A binder for this site on fumarate hydratase, from an unclassified Candidatus Bathyarchaeota archaeon, faces a mixed surface. Nonpolar side chains, which gain from being shielded from water, lie beside charged ones, which are costly to bury without a polar partner. The binder here is a nanobody of 115 residues. All structures and changes in binding come from a computational model and its assessment of the interface, and none is measured.

Target sequence: MEFELKTPVKEVSKLKAGDVVYLTGLVATMRDRATRKLIELAKGGLKPPMDLAGIPVFHCGPVVRRIESTWVVEAMGPTTSARMEPLLEDFLKFSGVKLIIGKGGFSGASTRLFKTHEVVYCALPGGVSAILSKAVKRVCSVYWLELGLPEAVWILEVDRLGPMVVAIDCHGVNIYSEVRREALRKLRGCR

Starting nanobody: QVQLQESGGGLVQPGGSLRLSCAASGSDPDIKSDGWYRQPPGKQREWVATITESNLKFYADSVKGRFAISRDNAKNTVYLQMNDLKPEDTAVYYCNAGVGNPGSWGQGTQVTVSS

Modelled complex:
Amino acid sequence: MEFELKTPVKEVSKLKAGDVVYLTGLVATMRDRATRKLIELAKGGLKPPMDLAGIPVFHCGPVVRRIESTWVVEAMGPTTSARMEPLLEDFLKFSGVKLIIGKGGFSGASTRLFKTHEVVYCALPGGVSAILSKAVKRVCSVYWLELGLPEAVWILEVDRLGPMVVAIDCHGVNIYSEVRREALRKLRGCR
Amino acid sequence: QVQLQESGGGLVQPGGSLRLSCAASGSDPDIKSDGWYRQPPGKQREWVATITESNLKFYADSVKGRFAISRDNAKNTVYLQMNDLKPEDTAVYYCNAGVGNPGSWGQGTQVTVSS
Repeated sequence: MEFELKTPVKEVSKLKAGDVVYLTGLVATMRDRATRKLIELAKGGLKPPMDLAGIPVFHCGPVVRRIESTWVVEAMGPTTSARMEPLLEDFLKFSGVKLIIGKGGFSGASTRLFKTHEVVYCALPGGVSAILSKAVKRVCSVYWLELGLPEAVWILEVDRLGPMVVAIDCHGVNIYSEVRREALRKLRGCR
Repeated sequence: QVQLQESGGGLVQPGGSLRLSCAASGSDPDIKSDGWYRQPPGKQREWVATITESNLKFYADSVKGRFAISRDNAKNTVYLQMNDLKPEDTAVYYCNAGVGNPGSWGQGTQVTVSS
């Protein structure tokens, strides 16, 4: 089924694994260093400078260029989400995020976190970075530039960012795990 | 029941390319995903790639970046584009489609990568 979602995204329980999503509104980019810094601040009792509640987080280090007083996104493709898996539980606790975008997904062990926190994971295909950047209407703000351009948190306004596939829903389905399990079952039948 | 026919195998030099096809006939309303598997000489069959009904694509580590799975629903055909072939890719390649265990297997197509 296809869904067009406007940010902030507050509830994702109607989304099921296999559904297609397009996003319009604000999206935040985050990678390793930004995710870790957000968690460190929250554990220290401090508020981060941005409010991510209901803002989809894109695991991405965009290629950006400064033009006079503005920023332009030149390329934007997903990075591998599994790199953030050790941080996932704390990130979900502190951020209020309901939708994560990336590639490669998470292990079956993390599926319960998506159910517990009522969060979905959406996959973008690799190799579409030029097409994805065309969905960016403007750069609204940036935080933590001291982490480096790809590691900074970029707040982007997007128009129909997608298509993306719900690969982990909040009902206990993780397509990454199901594909692996099905392949192993088929091979056992070959003995 | 679905019947599967693989084609496109052959002899190729290292670094070469082949495109495998898996044509499906018959009906199975519950087909959820299609996959490619291979059986190297003297070894057990192993998983290569899967494409889901929602077009998510998955690859074994040994072929990631070199192989590409795709599907043409109008032709009921699944493809495996194999690039930068290596001697260790030598195997009989099988497609599998359908839901459940073990699913439907094709007859296989031989791929030989040799100098």

Numbering runs sequentially along each chain and follows no antibody scheme. At the start, the nanobody's second binding loop, CDR2, meets the target around Val165, Ile175, Tyr176 and Val179. Its framework and third loop, CDR3, cover the target's largely helical stretch from Glu182 to Cys190. Each step applies several mutations to the running best, so its outcome belongs to the whole set.

The first step makes D28I in CDR1, E53R in CDR2 and G98N in CDR3. Asp28 and Glu53 have no lasting target contact, while Gly98 grazes the target's Glu182 and Lys186. Computed binding goes up, and the variant becomes the running best. Asn98 adds only a light touch on the target's Arg185, and Ile28 and Arg53 form no steady contact, so the contacts do little to explain the gain.

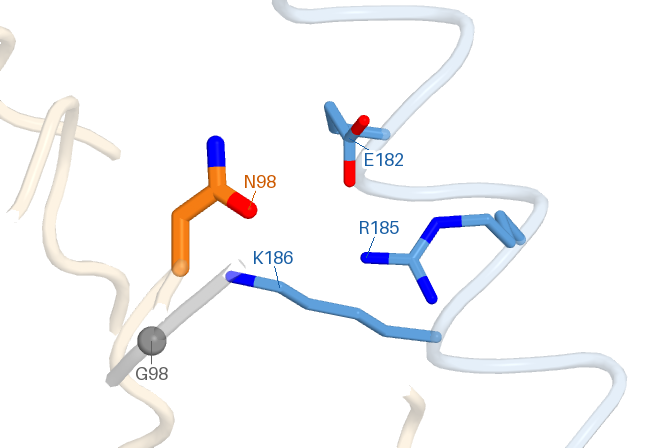
G98N is shown beside target Glu182, Arg185 and Lys186, with the old side chain gray, the new one orange and target residues blue. The close-ups each come from a single predicted structure, whose polar contacts are dashed; a bond that most other predictions lack is treated as absent in the text.

Next come L56K in CDR2 and N101Y in CDR3. Leu56 rests on the target's Val165 and Ile175, and Asn101 hydrogen-bonds to its Arg185. The calculation strongly disfavors the pair, which is dropped. The model cannot place this variant reliably. A charge against nonpolar side chains is a plausible cause, as is losing the asparagine's hydrogen bond.

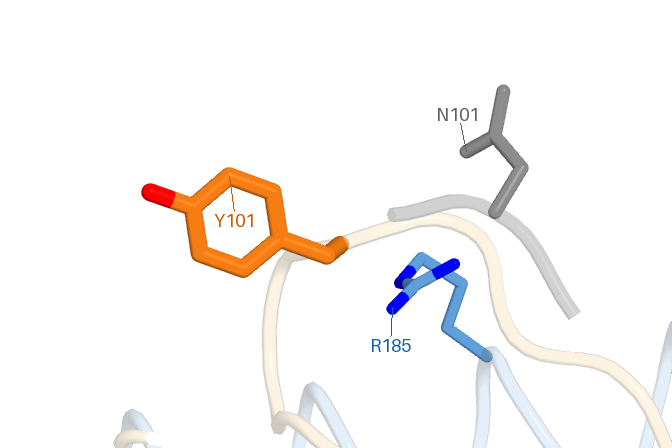
N101Y is overlaid on the earlier pose, near target Arg185.

The third step combines L56F, F58M and G100K. Leu56 lies against the target's Val165 and Ile175, Phe58 against its Ile175, Tyr176 and Val179, and Gly100 in CDR3 skims its Arg185. The set is predicted to improve binding and is carried forward. Phe56 keeps leucine's partners and adds the target's Ala123, Ala167 and Tyr176, while Met58 lies along Tyr176, Val179 and Arg180. Framework Trp47 gains the target's Val179, Ser54 loses its Val165 contact, and Lys100 has no steady partner. Fuller coverage of the nonpolar patch probably helps.

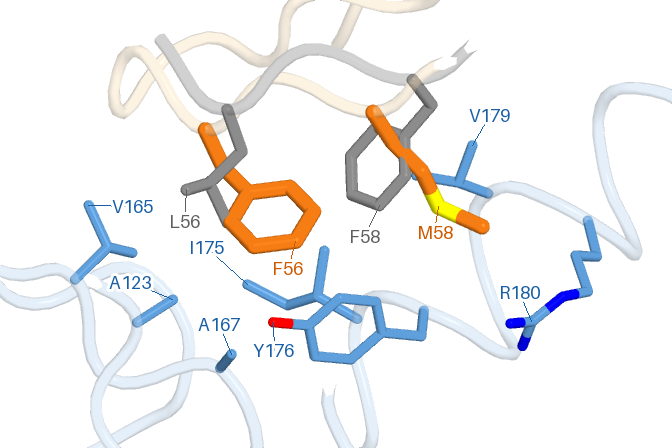
L56F and F58M appear with target Ala123, Val165, Ala167, Ile175, Tyr176, Val179 and Arg180.

The fourth step tries T52Y, F56L and N98L. Thr52 in CDR2 brushes the target's Ile175 and Val179, Phe56 covers the nonpolar patch, and Asn98 now leans on the target's Glu182. The variant is far inferior by the score and is discarded. On the target, Tyr52 meets Ile175 and Leu98 meets Glu182, but Leu56 holds only Ile175 and Tyr176. The nanobody's Tyr37, Trp47 and Ser54 also lose contacts, suggesting a looser fit overall.

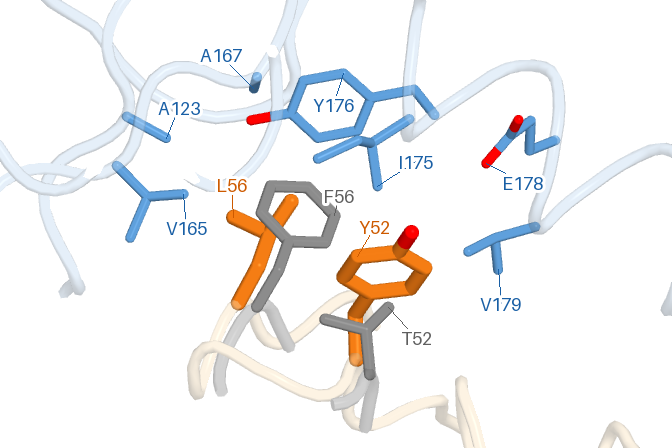
F56L and T52Y are drawn with target Ala123, Val165, Ala167, Ile175, Tyr176, Glu178 and Val179.

F56I and G103Q follow. Phe56 spans the target's Ala123, Val165, Ala167, Ile175 and Tyr176, whereas Gly103 in CDR3 has no regular partner. The calculation favors this pair, giving a new running best. Ile56 retains all of that patch except Ala123, Gln103 just reaches the target's Lys186, and Trp47 loses its contact with Val179. A compact, branched side chain may suit the patch, though the contacts alone do not account for the gain.

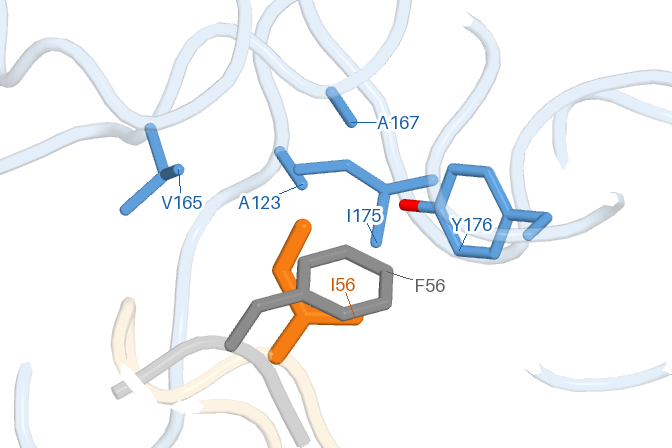
F56I is shown among target Ala123, Val165, Ala167, Ile175 and Tyr176.

The sixth step changes adjacent CDR2 residues with S54P, N55Y and I56T. Ser54 sits against the target's Gly18, Asn55 grazes its Pro125, and Ile56 covers the patch. Computed binding falls sharply, and the running best stands. Pro54 and Tyr55 both meet the target's Val165, while Thr56 keeps only Ile175 and Tyr176. Threonine is branched like isoleucine but smaller and polar, so it probably covers the patch poorly. Proline may also constrain the loop.

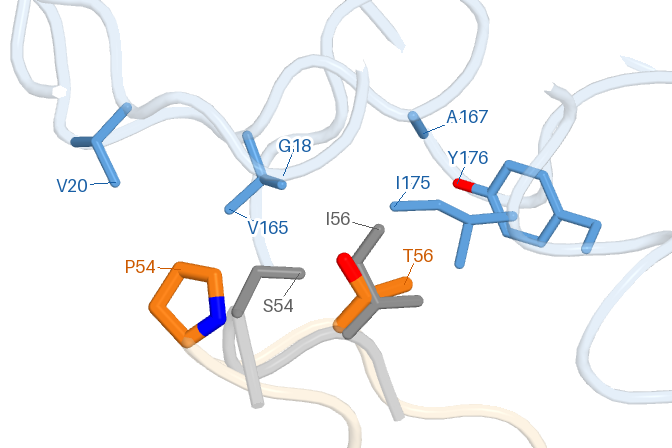
I56T and S54P appear with target Gly18, Val20, Val165, Ala167, Ile175 and Tyr176.

The seventh step brings K57D, M58F and Q103V. Lys57 in CDR2 has no persistent contact, Met58 lines the target's Tyr176, Val179 and Arg180, and Gln103 skims its Lys186. These mutations are predicted to impair binding greatly and are not kept. Phe58 trades Arg180 for Ile175, while contacts at 57 and 103 are unchanged. Asn55 gains a backbone hydrogen bond to the target's Gly126, but Ile56 leaves Ala167, Ile175 and Tyr176 for Ala123 and Pro125. That exchange may cost more than the new bond repays.

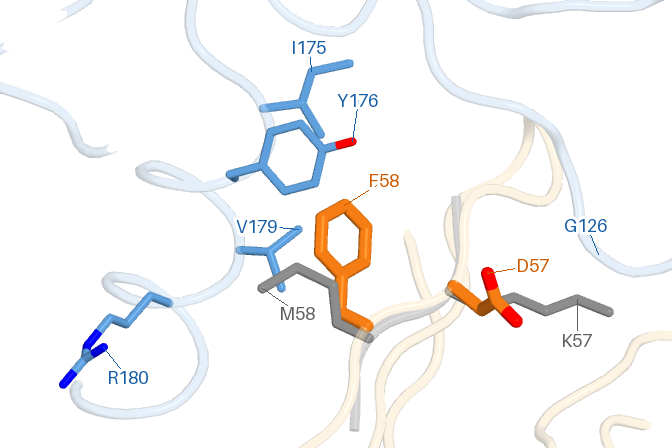
M58F and K57D are shown with target Gly126, Ile175, Tyr176, Val179 and Arg180.

Then come T52D, S54E and N96R. Thr52 lightly touches the target's Ile175 and Val179, and Ser54 meets its Gly18. Asn96 in CDR3 both lies against and hydrogen-bonds to the target's Lys186. The set is heavily disfavored and set aside. No dependable pose emerges, but arginine would put a positive charge beside a lysine, and the new acids would lie near nonpolar surface.

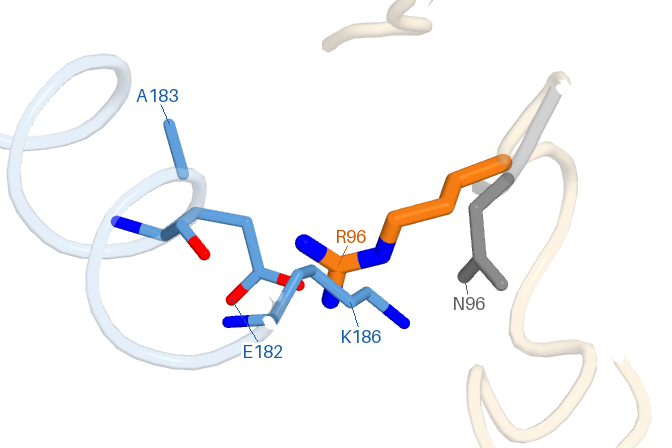
N96R is overlaid on the earlier pose, with target Glu182, Ala183 and Lys186.

The ninth step pairs S54D with N96I, again altering the partners of the target's Gly18 and Lys186. Computed binding drops steeply, so neither mutation is retained. The variant's placement is uncertain. Isoleucine's side chain cannot accept a hydrogen bond from lysine, which may matter, although the aspartate could contribute too.

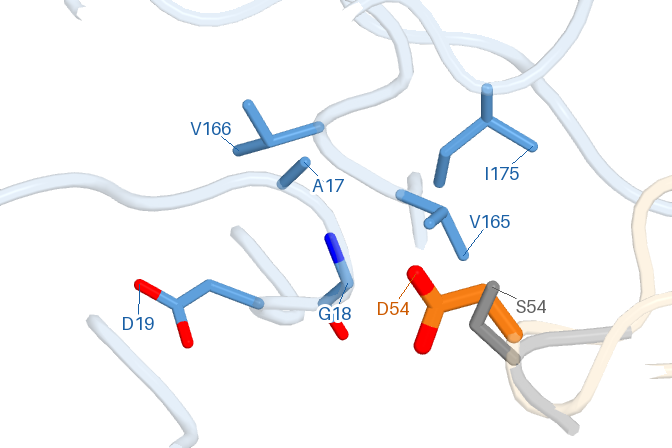
S54D is laid onto the earlier pose, near target Ala17, Gly18, Asp19, Val165, Val166 and Ile175.

The tenth step makes M58F and N98P. Met58 contacts the target's Tyr176, Val179 and Arg180, and Asn98 its Glu182. By the score, the result is far inferior, and the running best is unchanged. Phe58 misses Arg180, Pro98 only grazes the target's Lys186, and Ser54 picks up Val165. Ile56 loses Ala167 and Tyr176, as it did in the seventh step, hinting that a rigid ring at 58 disturbs its seating.

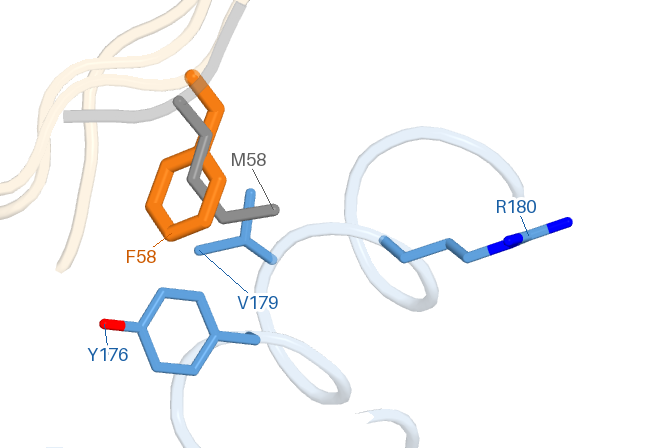
M58F is drawn against target Tyr176, Val179 and Arg180.

S54G, I56D and N98E are tried next. Ser54 touches the target's Gly18, Ile56 its nonpolar patch and Asn98 its Glu182. The calculation disfavors them by a wide margin, and they are dropped. Without a trustworthy pose, only chemistry suggests why: Asp56 would bury a charge in the patch, and Glu98 would face another acid.

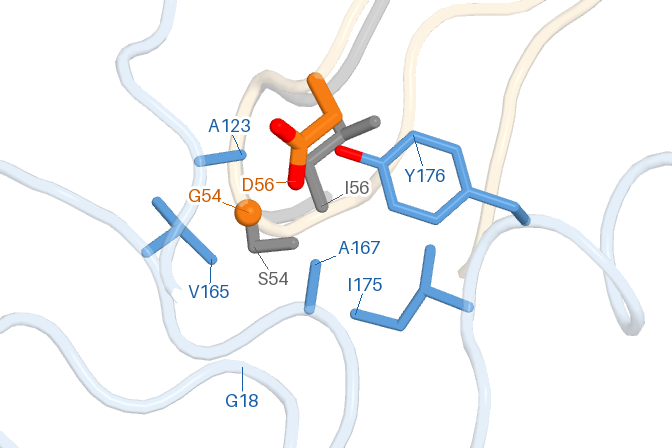
I56D and S54G are overlaid on the earlier pose, with target Gly18, Ala123, Val165, Ala167, Ile175 and Tyr176.

The twelfth step combines T50V and N96F. Thr50 in CDR2 rests on the target's Val179, and Asn96 bonds to its Lys186. Predicted binding is severely impaired, leaving the running best in place. The model settles on no clear arrangement. Valine is close to threonine in size, so the bulky ring replacing a hydrogen-bonding amide seems the likelier cause, though the two are not separated.

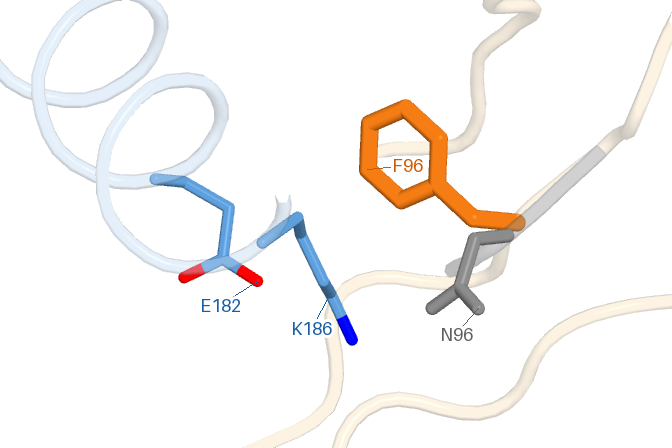
N96F is laid onto the earlier pose, beside target Glu182 and Lys186.

The thirteenth step introduces T50S, K57R and N98D. Thr50 meets the target's Val179, Lys57 has no steady partner, and Asn98 lies against the target's Glu182. Computed binding goes down, and the set is not kept. Ser50 only brushes Val179, Arg57 grazes the target's Pro125, and Asp98 stays against Glu182, bringing negative charges together. Repulsion and thinner packing could both contribute.

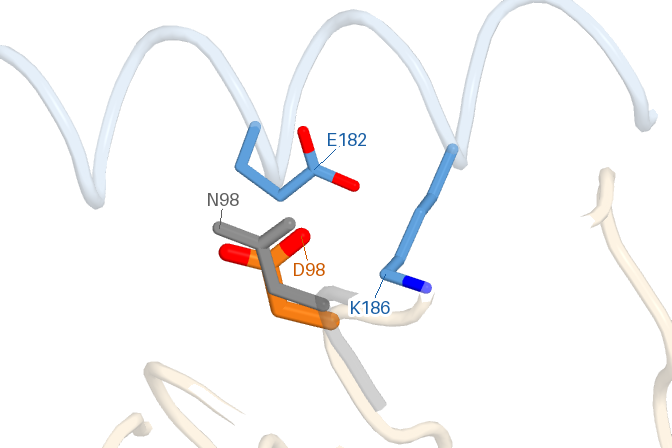
N98D appears with target Glu182 and Lys186.

The fourteenth step makes S54D, I56R and A97N. Ser54 adjoins the target's Gly18, Ile56 occupies the patch, and Ala97 in CDR3 hydrogen-bonds through its backbone to the target's Lys186. The variant is strongly disfavored by the calculation and discarded. It has no reliable pose, like the others with a charge at 56, which fits a preference for nonpolar side chains there.

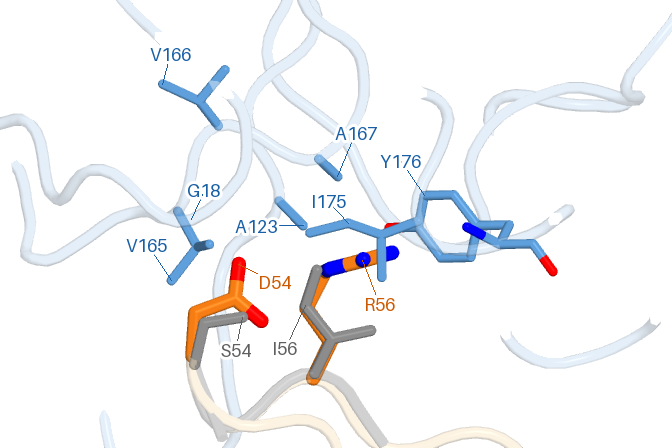
I56R and S54D are overlaid on the earlier pose, with target Gly18, Ala123, Val165, Val166, Ala167, Ile175 and Tyr176.

S54D is then paired with N98S, changing the residues that rest on the target's Gly18 and Glu182. The pair is predicted to impair binding and is left behind. Asp54 meets the target's Val165 instead, Ser98 only skims Glu182 and Lys186, and Ala97 loses its backbone hydrogen bond. Asn98 may help position that stretch of CDR3, although an acid beside valine could also be costly.

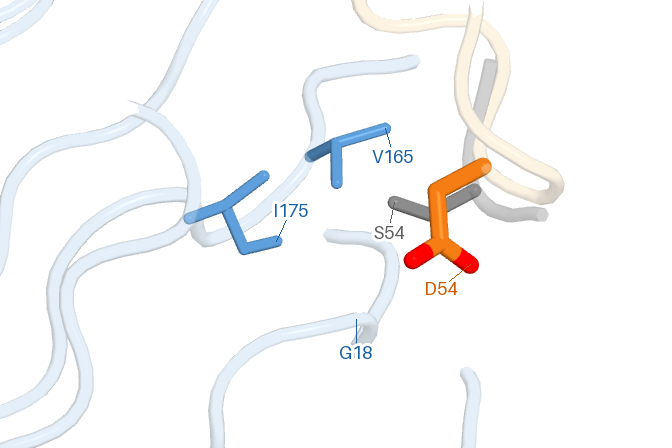
S54D is shown near target Gly18, Val165 and Ile175.

The sixteenth step applies T52R and N55D. Thr52 makes glancing contact with the target's Ile175 and Val179, and Asn55 with its Pro125. Computed binding goes far down, and the running best holds. Arg52 lies against Val179, Asp55 has no lasting contact, and the nanobody shifts on the target. A long, charged side chain may be hard to accommodate at 52.

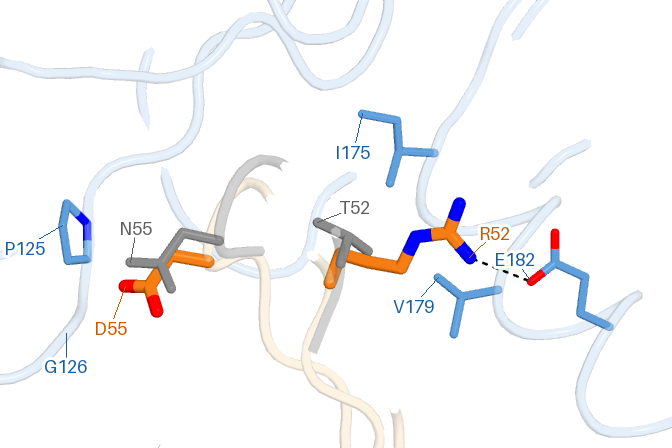
T52R and N55D are drawn with target Pro125, Gly126, Ile175, Val179 and Glu182.

The overall best is the design from the fifth step, carrying D28I, E53R, L56I, F58M, G98N, G100K and G103Q. It is far superior to the start by the score, and its interface is predicted with confidence.

Final nanobody: QVQLQESGGGLVQPGGSLRLSCAASGSIPDIKSDGWYRQPPGKQREWVATITRSNIKMYADSVKGRFAISRDNAKNTVYLQMNDLKPEDTAVYYCNANVKNPQSWGQGTQVTVSS

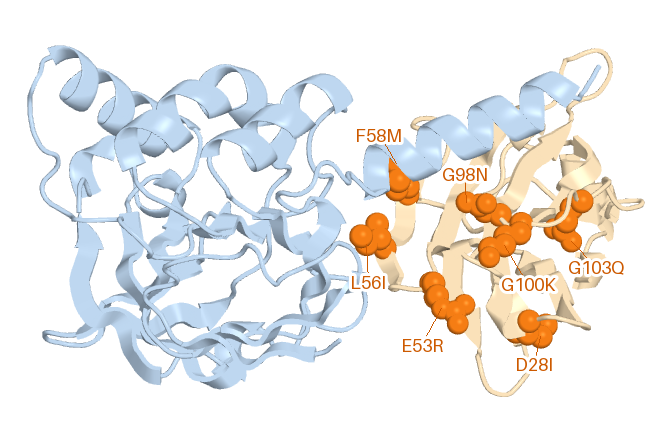
The final complex shows the target in pale blue and the nanobody in pale orange, with side chains that differ from the start as orange spheres.

The predictions favor a binder that meets the target's nonpolar patch with hydrophobic side chains and its Lys186 with hydrogen bonds. In CDR2, this means isoleucine or phenylalanine at 56, over the target's Val165, Ala167, Ile175 and Tyr176, and a flexible methionine at 58, along its Tyr176, Val179 and Arg180. Small, uncharged Thr50, Thr52 and Ser54 complete that side. In CDR3, Asn96 and the Ala97 backbone bond to the target's Lys186, while neutral Asn98 lies against its Glu182. Framework Tyr37, Arg45, Trp47 and Trp105, which are never varied, cover the target's Ala183, Lys186, Leu187 and Cys190.

Because no mutation is tested alone, the cautions are inferences too. The predictions weigh against charged or small polar residues at 56, phenylalanine at 58 alongside Ile56, bulky or charged residues at 52, acids at 54 or 98, and replacements for Asn96 that give up its hydrogen bond to the target's Lys186.